# Designing a minibinder against FliS

The surface that the binder covered on FliS, a flagellar protein from Planctomycetota, was largely helical, with nonpolar side chains interspersed among charged and polar ones. The binder had 89 residues in three helices, the first two joined by a long acidic loop.

Target sequence: MVGTKKVGHAYLEQGIMTLNPLQLLIKAYDAGITACNRKDEEKASIVLAELIDSLNFDQAEISNSLFRLYEFCMREIKNGRFDAALKIFKELRGAWLQVQDAA

Starting binder sequence: PLSPEEEEELEELLIIARRVYRALLRAIERIVRRYVEGEEEEEEGEGEEELDDDEVELVVAFLRFLRGRLRELLTPEGVIAAAVAAAAQ

Structure prediction before any mutation:
Amino acid sequence: MVGTKKVGHAYLEQGIMTLNPLQLLIKAYDAGITACNRKDEEKASIVLAELIDSLNFDQAEISNSLFRLYEFCMREIKNGRFDAALKIFKELRGAWLQVQDAA
Amino acid sequence: PLSPEEEEELEELLIIARRVYRALLRAIERIVRRYVEGEEEEEEGEGEEELDDDEVELVVAFLRFLRGRLRELLTPEGVIAAAVAAAAQ
Repeated sequence: MVGTKKVGHAYLEQGIMTLNPLQLLIKAYDAGITACNRKDEEKASIVLAELIDSLNFDQAEISNSLFRLYEFCMREIKNGRFDAALKIFKELRGAWLQVQDAA
Repeated sequence: PLSPEEEEELEELLIIARRVYRALLRAIERIVRRYVEGEEEEEEGEGEEELDDDEVELVVAFLRFLRGRLRELLTPEGVIAAAVAAAAQ
């Protein structure tokens, strides 16, 4: 079973390595949703920390709002509350899908 | 160099992309008002994509590895470029 999991990880790594940054961001929200559904504070906080670290404050328009949301989510999950963070991840995912689906 | 027709098409795509960027900003600001500032608003958000534990860990690893590319996306120019690419399909 361990060898099978290693092959599965390589396949998943290859799939994710072909993602453009927009697709990666949407997948990051999927990871946040998953962690919140499972009430997994450790995973949710790691996802949020990496999202915060990805922000670019040289161009502050979008990053200020995202930081406020990510920081709020972090406070909520650290207090054992996952509902607001879950909803925020879902709404952010939807907002960024509109960029991906632009026509 | 671009033909006159190609230049006109790019200009039209840029107009669309800038509107998409502003709509994204407004959408994110509405989320801030709803949850961070405590305003009452319509319910949203149905559906979800669930990952297994291995996929979550892999996404985290890629967030760390590709942080620079995400930082490029999270600028007005980065979002506009992504919207142009999407609209050109």

Nothing was measured experimentally; all structures and binding effects were computational predictions. Each trial mutated the incumbent, the best design up to that point, and was compared with it.

## The nonpolar faces of helices 1 and 2

In trial 1, Y21F, L63R and L73V together were predicted to be strongly detrimental to binding. Binder Tyr21 had hydrogen-bonded to target Glu61, which phenylalanine cannot do. Binder Leu63 had lain against target Leu24, Ala28 and Glu50, and binder Leu73 against target Pro21, Leu22 and Trp96. The variant could not be placed reliably, and the lost hydroxyl, the new charge and the shorter side chain were all possible causes.

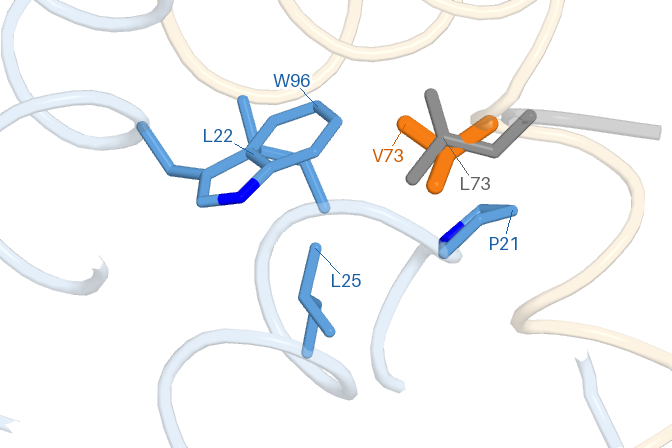
L73V is shown beside target Pro21, Leu22, Leu25 and Trp96, with the old side chain gray, the new one orange and target residues blue. Dashes in these pictures mark polar contacts in a single prediction; a bond that most other predictions lack is treated as absent in the text.

The binding call for L63A, in trial 2, was a large predicted loss. No dependable complex emerged. Alanine keeps only a methyl group, so it probably left unfilled the space that leucine had occupied between target Leu24, Ala28 and Glu50.

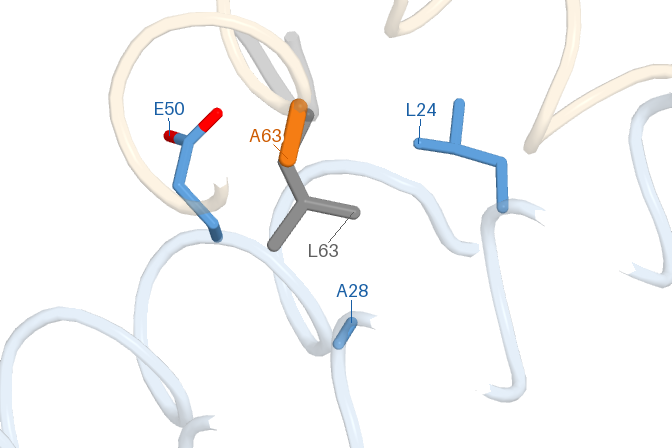
L63A is shown with target Leu24, Ala28 and Glu50.

The computed verdict on V20Y, in trial 3, was greatly reduced binding. In helix 1, valine had rested on target Val99, whereas tyrosine met target Ala102 and hydrogen-bonded to its backbone. Binder Tyr21 lost its bond to target Glu61, and binder Ala86 lost contact with target Gln100. In this setting, the new hydrogen bond apparently did not repay the contacts given up.

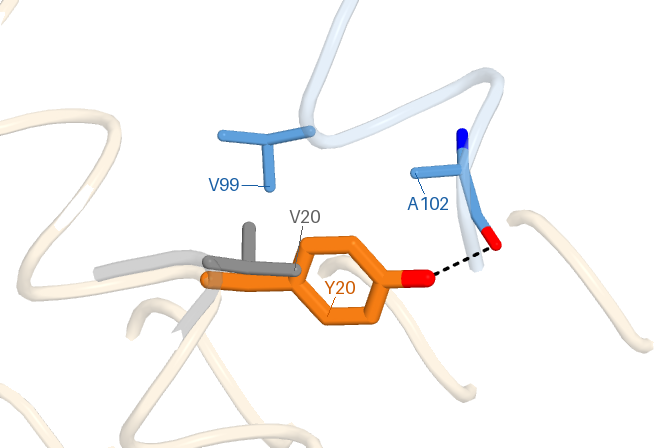
V20Y is shown with target Val99 and Ala102.

## The polar rim and adjoining hydrophobic contacts

Trial 4 examined G45Y, R67N and R71H, and the result was a large predicted loss relative to the incumbent. Binder Gly45, in the loop, had no steady partner. In helix 2, Arg67 had lain along target Asp53 and Ser54, while Arg71 touched target Ser54 and hydrogen-bonded to target Asn56 and the backbone of Asp53. The shorter replacements may have lacked the necessary reach, but the variant had no trustworthy placement from which to judge.

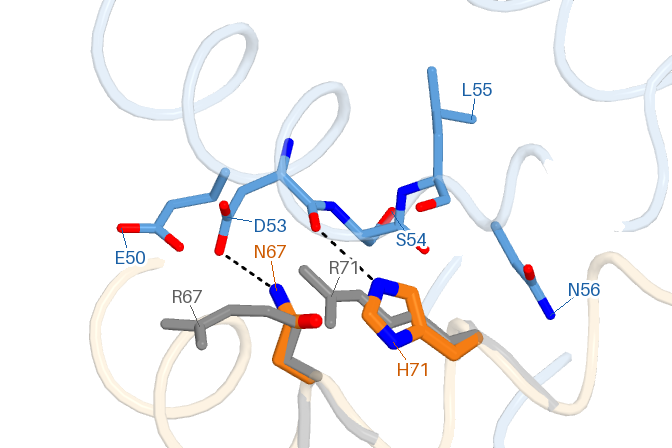
R71H and R67N are shown with target Glu50, Asp53, Ser54, Leu55 and Asn56.

In trial 5, R64Y, P76Y and E77I were predicted to be very detrimental. Binder Arg64 had formed a salt bridge with target Glu50, while Pro76 and Glu77 in helix 3 had only grazed the target near Gln59. The complex became uncertain. Losing the charge pair was one plausible cause, and replacing a proline at the start of a helix was another.

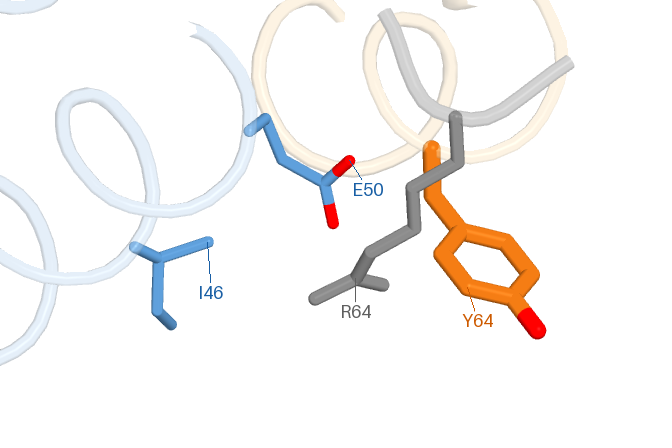
R64Y is shown with target Ile46 and Glu50.

For Y35R, in trial 6, the computed binding call was a loss. Binder Tyr35 had covered target Lys87, Ile88 and Glu91 and hydrogen-bonded to the glutamate. Arginine formed a salt bridge with Glu91 but brought positive charge close to Lys87, and binder Ile31 lost contact with target Ile88. A neutral ring with a polar tip seemed better suited to this patch of mixed charge.

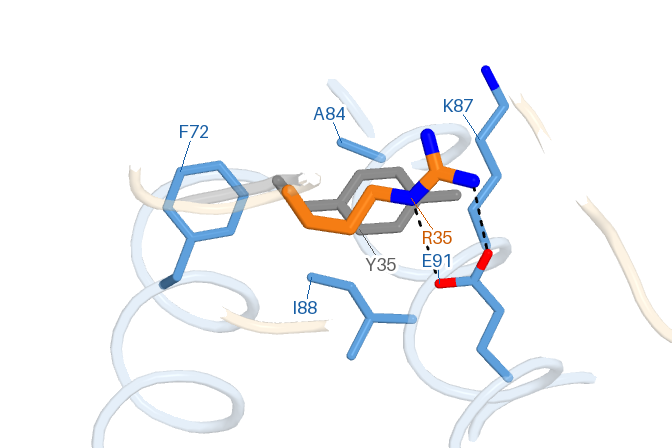
Y35R is shown with target Phe72, Ala84, Lys87, Ile88 and Glu91.

The verdict on L24F, D54E and R69G, in trial 7, was sharply reduced predicted binding. Binder Leu24 had nestled among target Ile62, Ala95, Trp96 and Val99, binder Asp54 had touched target His9, and binder Arg69 had rested on target Pro21. The variant's position was unresolved. Phenylalanine may have crowded its site, or glycine may have weakened helix 2.

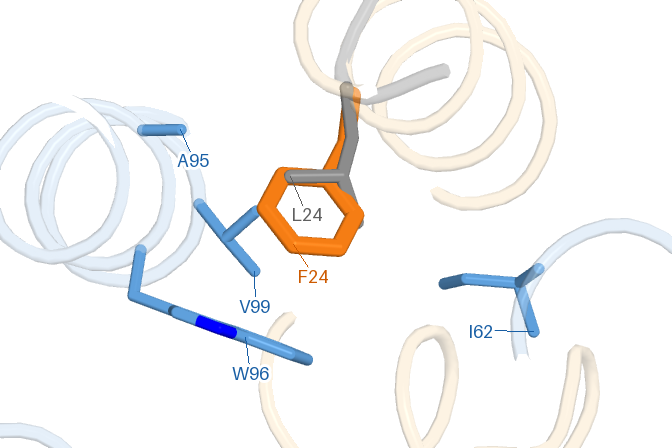
L24F is shown with target Ile62, Ala95, Trp96 and Val99.

Trial 8 examined L74E, which gave a large computed loss in binding relative to the incumbent. Just beyond helix 2, binder Leu74 had contacted target Leu55 and Trp96. With glutamate, no credible arrangement was found, probably because a carboxylate is costly to remove from water and place among hydrophobic side chains.

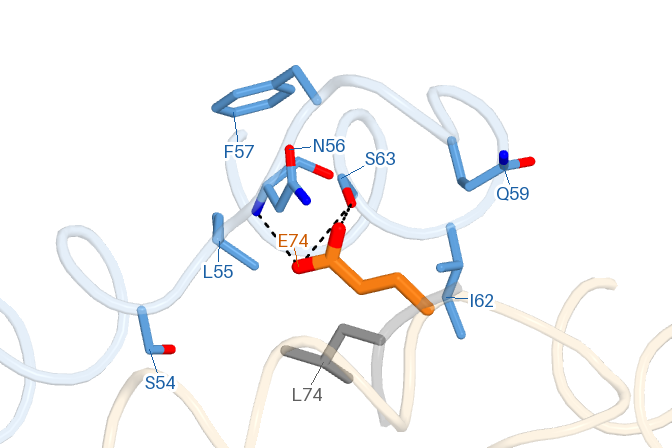
L74E is shown with target Ser54, Leu55, Asn56, Phe57, Gln59, Ile62 and Ser63.

## The acidic loop and its flanking helices

For binding to the target, E44Q in trial 9 was predicted to be neutral. Binder Glu44 had sat near the like charge of target Glu91, and glutamine removed that pairing without finding a steady partner. Binder Glu55 and Leu58 also lost contact with target Leu12 and Glu13, respectively. Any relief from repulsion was apparently small or offset, and the mutation was not kept.

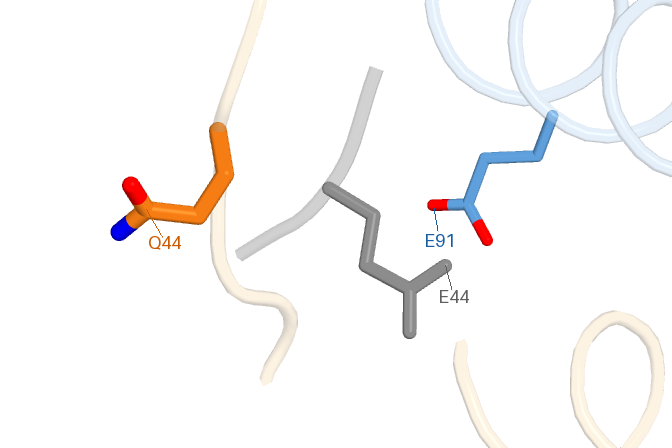
E44Q is shown with target Glu91.

The binding call for L25M, V32I and V56I, in trial 10, was a predicted gain. Each new side chain kept its predecessor's partners: binder Met25 met target Glu61 and Ile62, binder Ile32 met target Ser65 and Leu69, and binder Ile56 met target Ala31, Thr34 and Lys43. Elsewhere, binder Leu74 gained a backbone hydrogen bond with target Ser63, while binder Arg71 lost one with target Asn56. Slightly longer or bulkier nonpolar groups may have filled the same sites more snugly, although no single mutation could be credited. This variant became the incumbent.

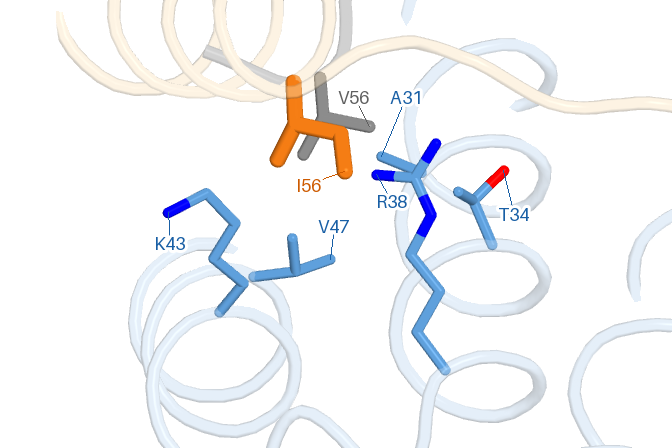
V56I is shown with target Ala31, Thr34, Arg38, Lys43 and Val47.

The computed verdict on E49D, E55D and L63A, in trial 11, was reduced binding. Binder position 49 left the like charge of target Asp30 and only brushed target Asn37. Binder Asp55 gave up the contacts that glutamate had made with target His9 and Leu12, and binder Ala63 scarcely reached target Leu24 and Glu50. This time the complex could be modelled, and the sparse contact at position 63 supported the reading of trial 2, though the other mutations may have contributed.

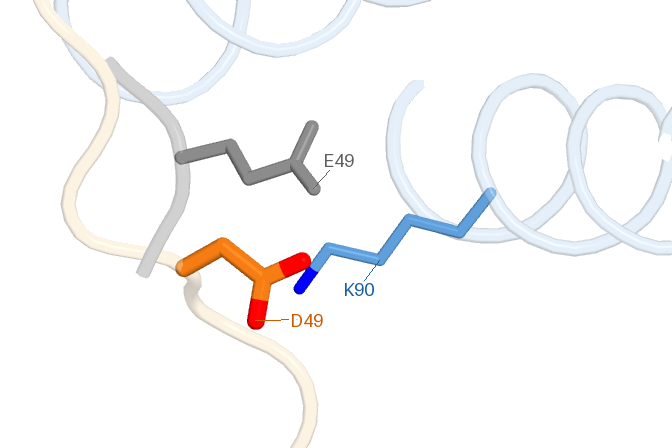
E49D is shown with target Lys90, with the old binder superimposed on the new pose.

Trial 12 examined D54E, and the result was predicted parity with the incumbent, which stayed in place. Aspartate had made only glancing contact with target His9, and glutamate made no steady contact. This tolerance suggested that L24F or R69G had been the greater liability in trial 7.

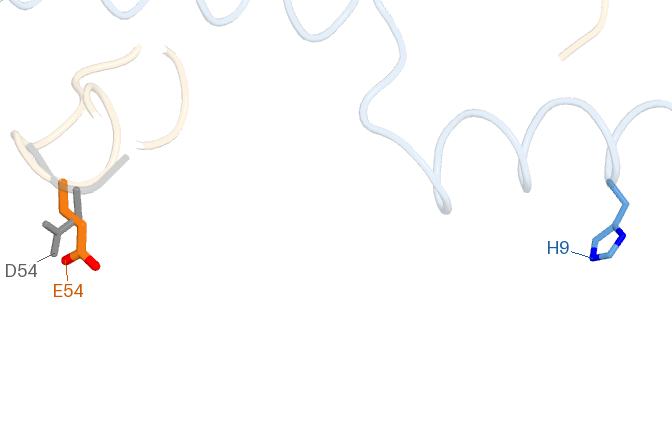
D54E is shown with target His9.

In trial 13, E48G was predicted to be beneficial for binding. Binder Glu48 had paired with target Lys90 in the starting design but had no steady partner in the incumbent, and glycine only skimmed target Asp30, Ile33 and Arg93. Binder Glu42 gained a salt bridge with target Lys87, binder Glu49 gained a backbone hydrogen bond with target Asp30, and binder Arg71 recovered its bond with target Asn56. Greater flexibility, or less charge, may have let the loop settle better. The mutation was carried forward.

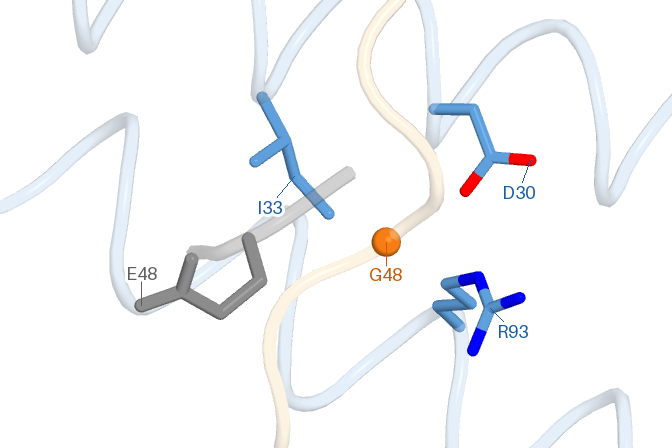
E48G is shown with target Asp30, Ile33 and Arg93, with the old binder superimposed on the new pose.

## The edges of the interface

The computed binding call for V20Y, G47E and A86I, in trial 14, was essentially no change. Binder Tyr20 touched target Ala102 but again gave up Val99. Binder Glu47 added a salt bridge with target Lys90 and a hydrogen bond with target Asn37, while binder Ile86 reached target Gln100 and Ala103. These contacts, or the altered incumbent, may have offset the cost of tyrosine seen in trial 3. None of the mutations was kept.

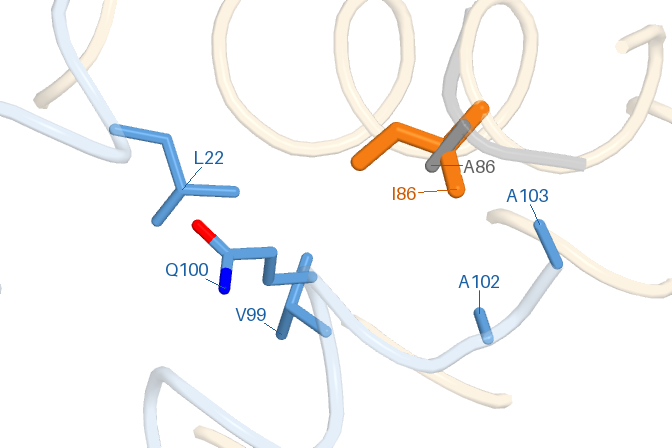
A86I is shown with target Leu22, Val99, Gln100, Ala102 and Ala103.

The verdict on E46L, E55D and R67V, in trial 15, was greatly reduced predicted binding. Binder Glu46 had lightly touched target Lys90, binder Glu55 had met target His9 and Leu12, and binder Arg67 had lain along target Asp53 and Ser54. No reliable placement was obtained. Shortening positions 55 and 67 had each accompanied a loss before, but neither change was tested alone.

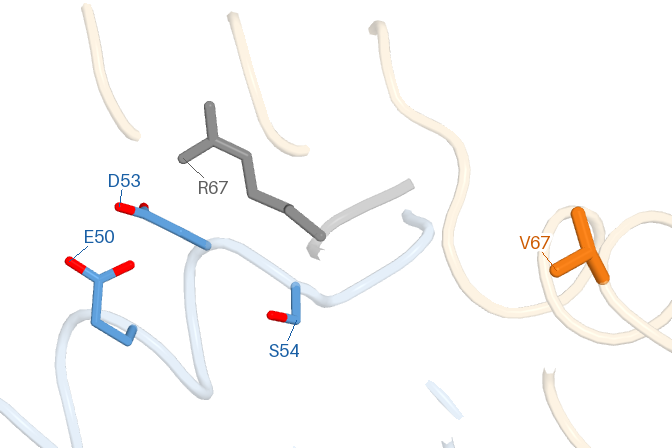
R67V is shown with target Glu50, Asp53 and Ser54, with the variant superimposed on the earlier design's pose.

Trial 16 examined D52E, L66R and A87M, and predicted binding was on a par with the incumbent, which was retained. Binder position 52 lost its salt bridge with target Lys5, while binder Met87 settled against target Ala102. Binder Arg66 preserved leucine's contact with target Leu24 and hydrogen-bonded to the backbone of target Leu19. Arginine's aliphatic stem could plausibly stand in for leucine when its charged tip had a polar partner.

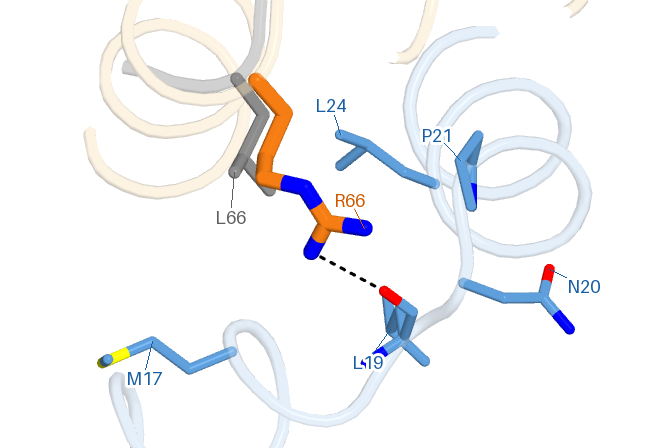
L66R is shown with target Met17, Leu19, Asn20, Pro21 and Leu24.

In trial 17, E37R was predicted to be neutral for binding and was not adopted. It turned a salt bridge with target Arg68 into a meeting of like charges. The contacts did not explain why this cost so little.

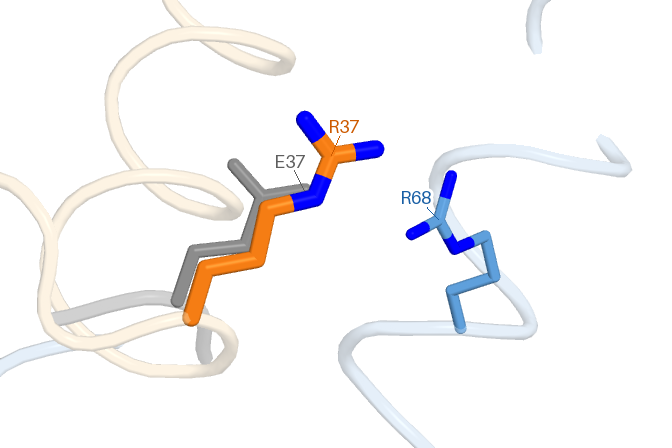
E37R is shown with target Arg68.

## What FliS wants from a binder

The best design carried L25M, V32I, E48G and V56I. It was predicted to bind better than the starting design, and its interface was modelled with confidence.

Final binder sequence: PLSPEEEEELEELLIIARRVYRALMRAIERIIRRYVEGEEEEEEGEGGEELDDDEIELVVAFLRFLRGRLRELLTPEGVIAAAVAAAAQ

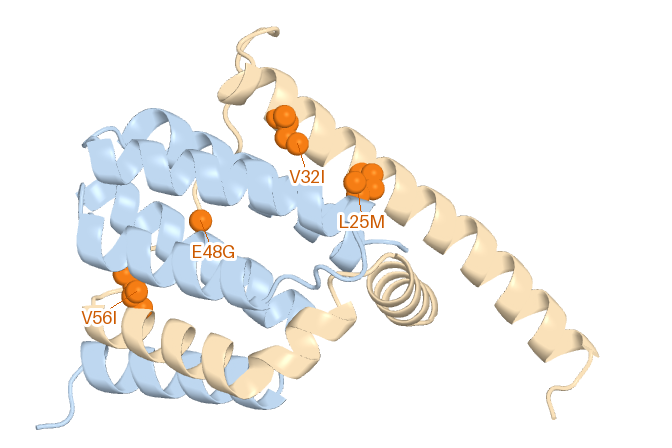
The final complex is shown with the target pale blue, the binder pale orange and the side chains that differ from the start as orange spheres.

The predictions favored leucine at binder position 63, against target Leu24 and Ala28, and at 74, against target Leu55 and Trp96. They preferred tyrosine to arginine at 35, over target Lys87, Ile88 and Glu91. Valine at 20 was the safer choice, since the effect of tyrosine depended on context. Methionine at 25 with isoleucine at 32 and 56 was favored as a set, and glycine at 48 was favored in that background.

Less direct evidence, from combined mutations, supported keeping binder Leu24 and Leu73 on their hydrophobic patches, Tyr21 beside target Glu61, Glu55 beside target His9 and Leu12, and Arg64, Arg67 and Arg71 along the polar strip from target Glu50 to Asn56. Binder positions 37, 44 and 54 tolerated the substitutions tried.

The changes to avoid, according to the predictions, were shrinking Leu63 to alanine, putting an acid at 74, and trading the ring at 35 for a positive charge. A new salt bridge or hydrogen bond did not by itself ensure better predicted binding.